# A Nanobody Against a RiboL-PSP-HEPN Domain Protein: Interface Mutations Worked Step by Step

A tryptophan is the most distinctive residue of this site. It sits on a loop of a bacterial RiboL-PSP-HEPN domain-containing protein, beside helices whose contact surface is rich in small alanines. The binder is a nanobody, a single antibody domain that reaches its target mainly through three loops, CDR1 to CDR3.

Every structure and every binding outcome described here is computed; none has been measured.

Target sequence: MSPTSEDLEDFHDKVKKMDLVLSKLGTTEVNRSEILTGLASLAKDWLRVASELRNTADGYLPSLDPYDKAMAEVLSLTKQRTRVSTFRARLKPFVGNLLDDVVVPLMRFEGSPSQAAARQLQELFATSVSQEEMAYVQEAARCSSVHAHRAAIIMLWAAGVARLHNQIQLVGFAAFNAAAAAASAKKGAPYNRITKGLTVNSVAELQRSRDADILAVGMELWLYDLQAFEEQDRLLSIRNSAAHPGMFMPVALDVRQFAEKLRRYIFDLVK

Starting nanobody: EVQLVESGGGLVQAGGSLRLSCVASGIAVSNIGAAWYRQPPGNERDWVATITPGGTLYADSVKGRFTVSRDNAKNTLYLQMNSLEPEDTATYYCWDMWRNIWGQGTLVTVSS

Numbering runs sequentially along each chain, so it differs from standard antibody schemes.

The tryptophan is the target's W222. In the starting model, the binder's T52 and P53 (CDR2) and W98 (CDR3) all pack on it, and W98 also hydrogen-bonds to its backbone. Nearby, the binder's L57 packs on the target's A179, and W47 packs on A174, A175 and A178. The binder's Y37 hydrogen-bonds to the backbone of V171, W95 packs on V171, and the backbone of M97 hydrogen-bonds to Q167. This starting design is the first current lead.

## Step 1: T52I

Position 52 lies in CDR2. The mutation replaces threonine, small and polar, with isoleucine, which is larger and purely hydrophobic. What happens to binding?

Result: predicted binding is much weaker, so the current lead keeps T52. In the lead, T52 packs on the target's W222. The model gives no reliable placement for I52, so that contact can't be counted on. One likely factor is the loss of threonine's polar group.

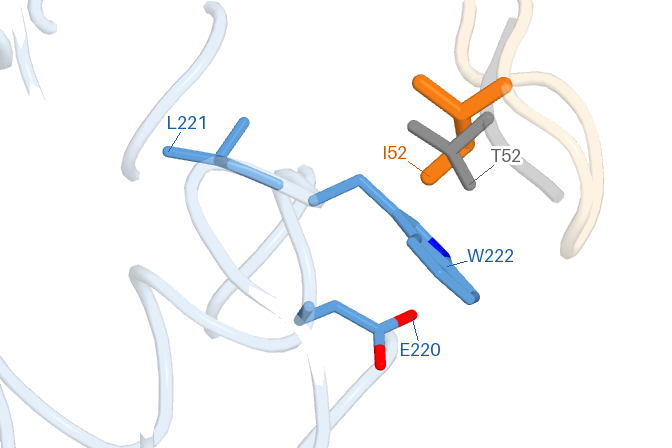
Close-up of T52I, with the old side chain in gray, the new one in orange and the target's E220, L221 and W222 in blue. Only one of the repeated predictions is pictured each time, with dashes for its possible hydrogen bonds; the text follows the consensus of the predictions, so the two can differ.

## Step 2: P53Y and N100D

Two mutations arrive together. In CDR2, compact proline becomes the large aromatic tyrosine; in CDR3, neutral asparagine becomes negatively charged aspartate. Does the pair help or hurt?

Result: predicted affinity decreases by a large margin, and neither mutation is kept. P53 packs on the target's W222 in the lead, while N100 only grazes L170. Neither replacement settles into a position the model can support. Tyrosine's bulk may be hard to fit, but the two effects can't be separated here.

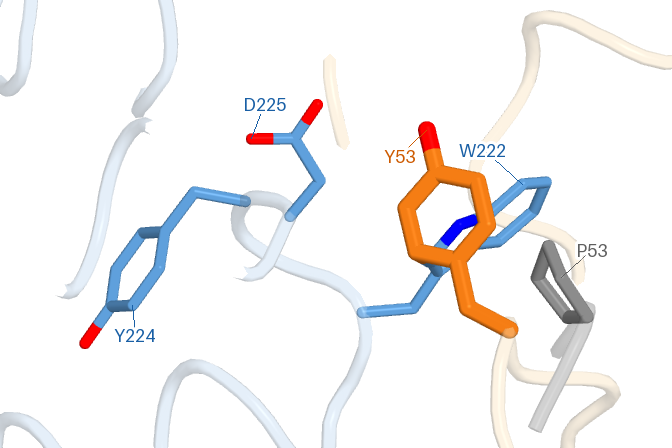
Close-up of P53Y, with the target's W222, Y224 and D225.

## Step 3: L57T

At position 57, near the end of CDR2, leucine gives way to threonine, which is shorter and more polar. Can the smaller side chain do the same job?

Result: predicted binding is weaker, and L57 stays. The leucine packs on the target's A179, whereas T57 has no dependable modelled contact. A shorter, more polar side chain probably offers less to an alanine surface.

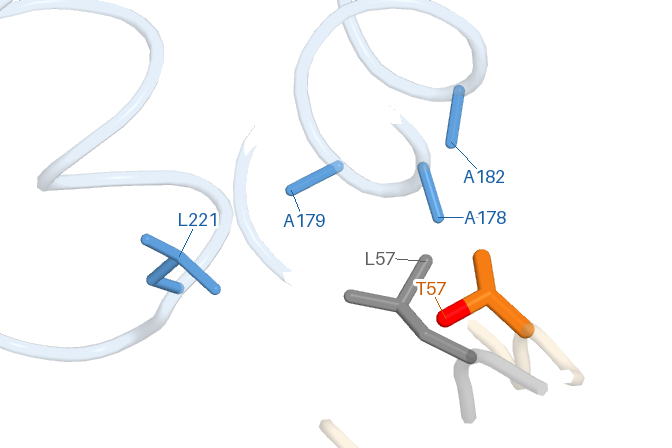
Close-up of L57T, with the target's A178, A179, A182 and L221.

## Step 4: T52F

Position 52 is tested again in the current lead, this time with phenylalanine, a large aromatic residue. Would a ring be a good partner for this site?

Result: no, according to the model: predicted affinity drops sharply, and T52 remains. The threonine's packing on the target's W222 is not replaced by any contact that can be trusted. Phenylalanine, like isoleucine, is bulkier than threonine and lacks its polar group, which may be why both fare badly.

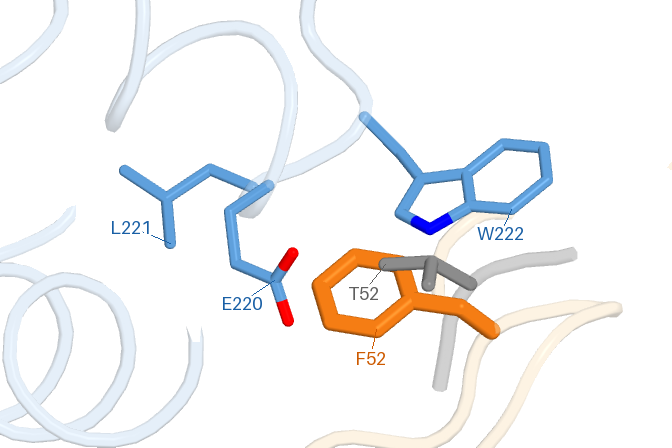
Close-up of T52F, with the target's E220, L221 and W222.

## Step 5: T52I and Y58I

T52I returns, now joined by Y58I, which swaps a large aromatic residue in CDR2 for a smaller aliphatic one. Does the second mutation change the picture?

Result: predicted binding is again weaker than in the current lead, which is left as it was. T52 loses its packing on the target's W222, and Y58 gives up only a marginal contact with A178. Neither isoleucine is placed with confidence. T52I was already unfavorable alone, so the pair says little about Y58I itself.

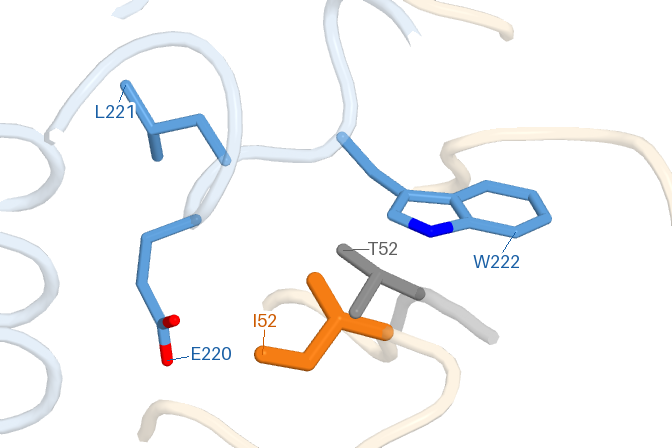
Close-up of T52I, with the target's E220, L221 and W222.

## Step 6: P53G

Here proline at position 53 becomes glycine, which has no side chain beyond a hydrogen. How much does the proline matter?

Result: predicted affinity decreases, and P53 is retained. The proline packs on the target's W222; G53 makes only a faint contact with the same residue. The simplest inference is that glycine has too little surface to cover the tryptophan.

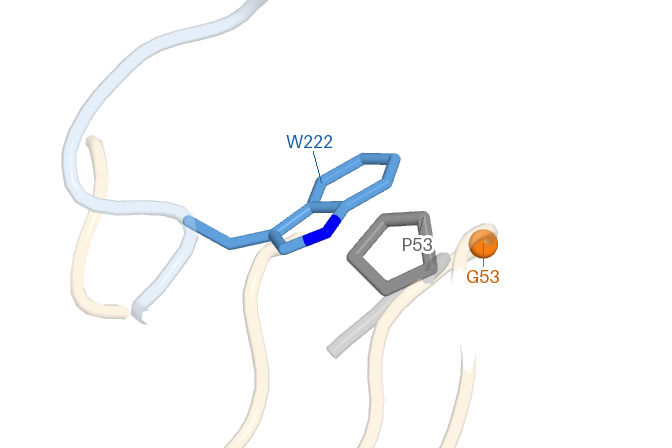
Close-up of P53G, with the target's W222.

## Step 7: L57I and Y58I

Two neighboring CDR2 residues change at once. L57I exchanges one aliphatic side chain for another of equal size but different branching, and Y58I removes an aromatic ring. Is the hydrophobic character enough?

Result: apparently not, since predicted binding is weaker and the lead stands. L57's packing on the target's A179 and Y58's slight touch on A178 both give way to side chains without a settled position. Leucine's shape may matter as well as its greasiness, though the paired change leaves that open.

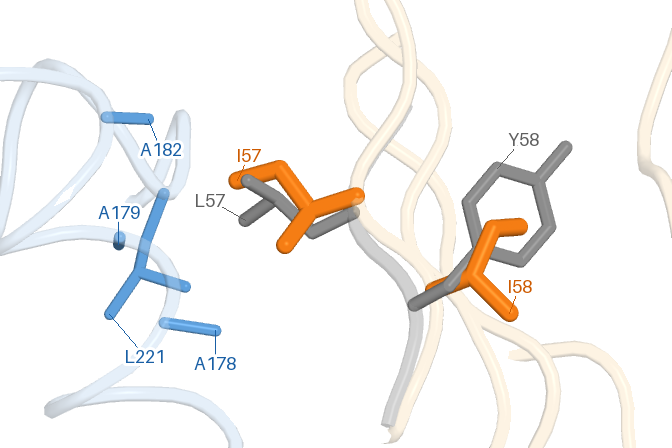
Close-up of L57I and Y58I, with the target's A178, A179, A182 and L221.

## Step 8: L57Q

Glutamine is similar in length to leucine but ends in a polar amide. What does that do at position 57?

Result: predicted affinity decreases, and the leucine is kept. Contact is not lost altogether: L57 packs on the target's A179, and Q57 packs on neighboring A178 instead. A polar amide is probably a poorer match than leucine for these small, nonpolar alanines.

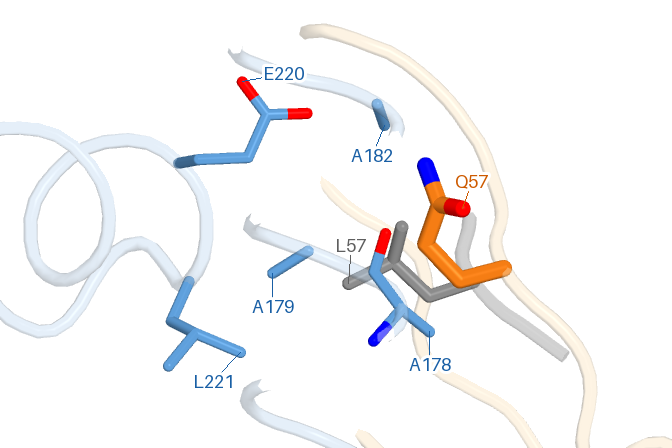
Close-up of L57Q, with the target's A178, A179, A182, E220 and L221.

## Step 9: L57V

Valine keeps position 57 hydrophobic but is one carbon shorter than leucine. Is this mild change tolerated?

Result: predicted binding is much weaker, so L57 remains in the current lead. The leucine's packing on the target's A179 has no reliable counterpart from V57. Valine's shorter reach is a plausible cause, although the contacts alone don't explain so large a drop.

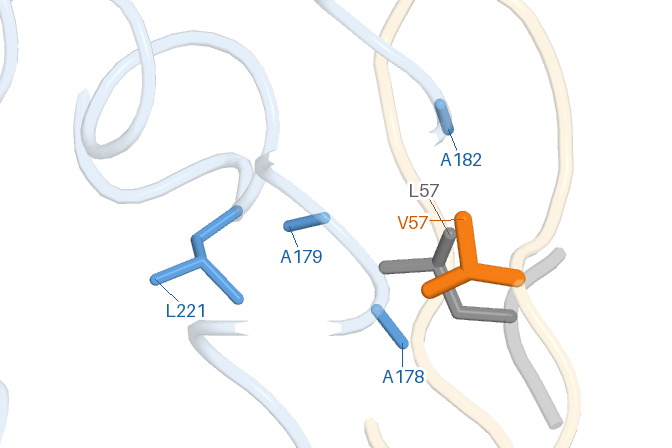
Close-up of L57V, with the target's A178, A179, A182 and L221.

## Step 10: W98L

In CDR3, tryptophan at position 98 becomes leucine, which is smaller and has no aromatic ring or polar group. What does the interface make of the change?

Result: predicted affinity is about the same, and the lead keeps W98. The tryptophan packs on the target's W222 and hydrogen-bonds to its backbone. L98 gives up both contacts and packs on L223 instead. That new hydrophobic contact may compensate for what is lost.

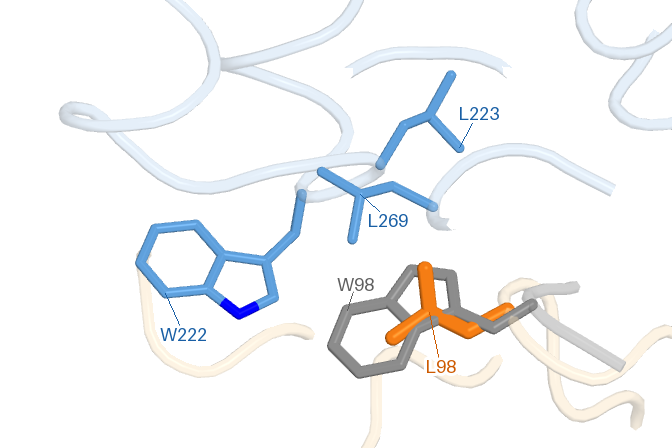
Close-up of W98L, with the target's W222, L223 and L269.

## Step 11: T52I and L57Y

T52I appears once more, combined with L57Y, which puts a large aromatic residue with a polar hydroxyl in place of leucine. How does the combination fare?

Result: predicted binding is much weaker, and both original residues stay. Packing on the target's W222 by T52 and on A179 by L57 is lost, with no confident position for either newcomer. T52I is unfavorable by itself; tyrosine's extra bulk at 57 may add to the problem, but this pair can't prove it.

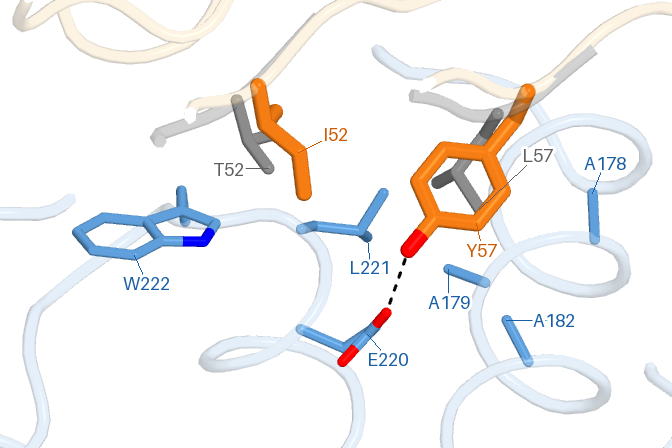
Close-up of L57Y and T52I, with the target's A178, A179, A182, E220, L221 and W222.

## Step 12: P53F

Phenylalanine now replaces proline at position 53, adding a large aromatic ring. Does it improve on the smaller side chain?

Result: predicted affinity decreases, and P53 is kept. Both residues pack on the target's W222, so the listed contacts don't explain the loss. They do show that touching the tryptophan is not sufficient by itself.

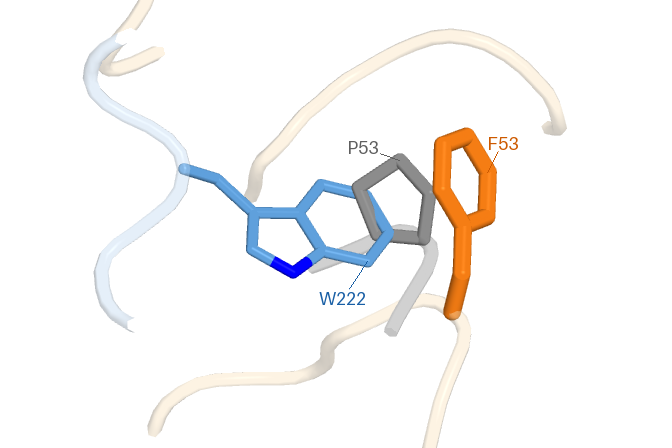
Close-up of P53F, with the target's W222.

## Step 13: T52R and N100H

Two mutations are made together. In CDR2, threonine becomes arginine, long and positively charged; in CDR3, asparagine becomes histidine, which carries an aromatic ring. What is their joint effect?

Result: predicted binding is far stronger, and the design with R52 and H100 becomes the current lead. T52 only packed on the target's W222. R52 keeps that packing, also packs on E220, forms a salt bridge with it and hydrogen-bonds to its backbone. N100 scarcely met L170, while H100 hydrogen-bonds to Q167 and packs on K271. The binder's M97 also gains packing on W222 and L223. Opposite charges at R52 and E220 probably help, but the gain belongs to the pair.

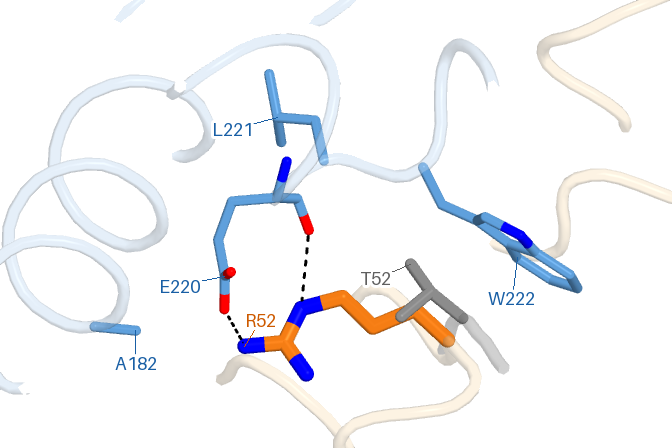
Close-up of T52R, with the target's A182, E220, L221 and W222.

## Step 14: G54E

Starting from the R52 and H100 lead, glycine at position 54 in CDR2 becomes glutamate, gaining a long, negatively charged side chain. Does the charge suit this spot?

Result: predicted affinity increases, and E54 joins the current lead. G54 had no lasting contact with the target; E54 forms a salt bridge with K186. It also lies near E220, which has the same charge. The attraction to K186 presumably outweighs that repulsion.

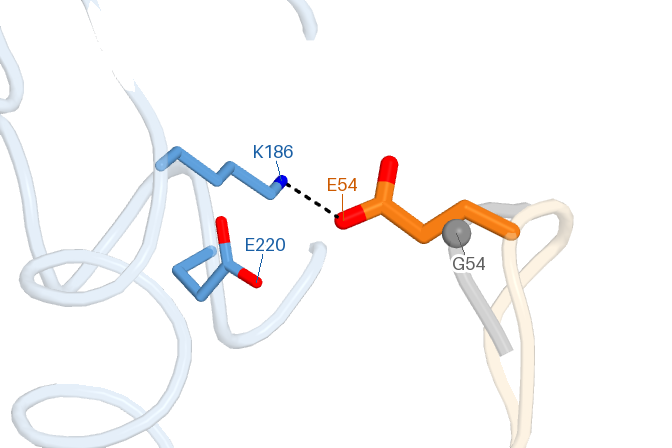
Close-up of G54E, with the target's K186 and E220.

## Step 15: R52Y and L57W

The lead's arginine at 52 becomes tyrosine, losing its positive charge, while leucine at 57 becomes the much larger tryptophan. Can two aromatic residues take over?

Result: predicted binding is much weaker, so R52 and L57 stay. The lead loses R52's salt bridge and backbone hydrogen bond with the target's E220, its packing on E220 and W222, and L57's packing on A179. Neither aromatic residue has a trustworthy modelled position. Losing the charge partner for E220 is a likely factor, but the two mutations' shares are unknown.

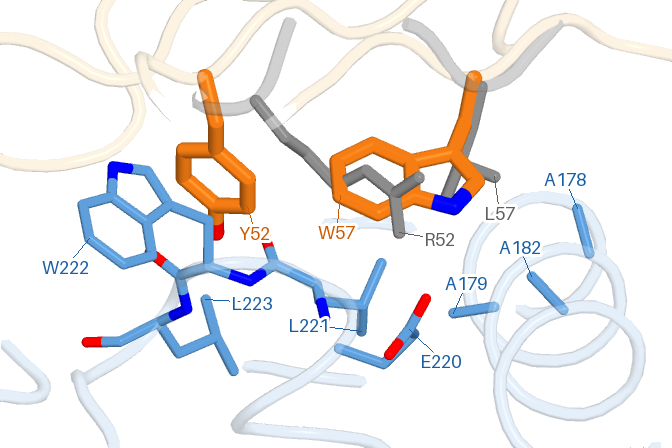
Close-up of R52Y and L57W, laid onto the earlier design's pose, with the target's A178, A179, A182, E220, L221, W222 and L223.

## Step 16: A28P and A34G

Both mutations fall in CDR1. A28P introduces a rigid proline, and A34G removes a small side chain. Does the change register at the interface?

Result: predicted affinity is essentially unchanged, and neither mutation is adopted. None of the old or new residues has a steady contact with the target, which fits the flat outcome. Elsewhere, the binder's R52 now lies near K186, a like charge, with no clear net effect.

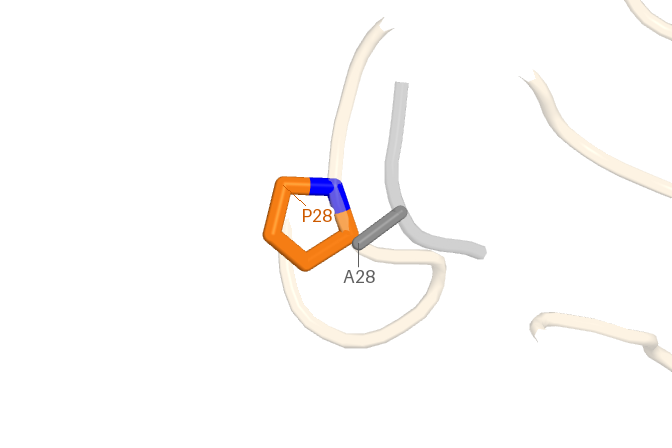
Close-up of A28P, with no target residue close enough to be drawn.

## The Final Design

The best design is the lead from step 14, carrying T52R, G54E and N100H. Its predicted binding is far stronger than the starting design's, and its modelled interface is confident.

Final nanobody: EVQLVESGGGLVQAGGSLRLSCVASGIAVSNIGAAWYRQPPGNERDWVATIRPEGTLYADSVKGRFTVSRDNAKNTLYLQMNSLEPEDTATYYCWDMWRHIWGQGTLVTVSS

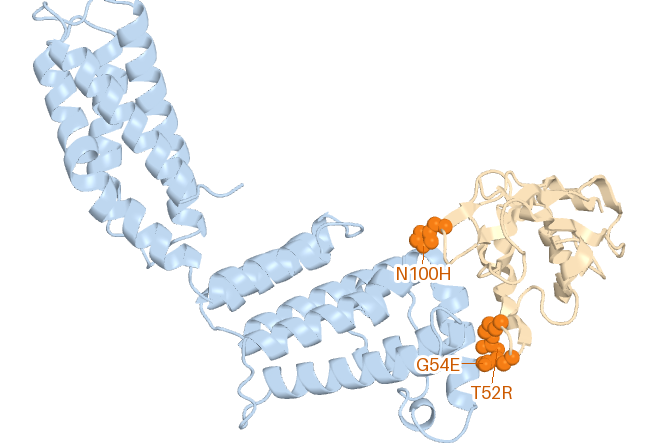
The whole final complex, with the target in pale blue, the binder in pale orange and the side chains that differ from the start as orange spheres.

## What This Target Wants from a Binder

The predictions favor a binder that combines close packing with well-placed charge. At position 52, they favor arginine, which can pair with the target's E220 while packing on W222. Its large gain came together with H100, so its own share is uncertain. Isoleucine and phenylalanine were unfavorable there, and tyrosine failed alongside L57W.

Position 54 offers the clearest single lesson: glutamate can reach K186, and the mutation helped when made alone. At position 100, histidine is promising for its contacts with Q167 and K271, but it was never isolated from T52R.

Position 57 favors leucine against the alanine-rich helices. Threonine, glutamine and valine each weakened predicted binding alone, and isoleucine, tyrosine and tryptophan did no better in pairs. Position 53 favors compact proline: glycine and phenylalanine were each worse, as was tyrosine alongside N100D.

At position 98, tryptophan and leucine came out about equal in the starting design, so its contacts with W222 look replaceable there. Y37, W47, W95 and M97 also carry modelled contacts, but they were never mutated, so their importance is untested. Overall, the predictions advise against adding bulk beside W222 merely to gain contact, and against trading away leucine at 57.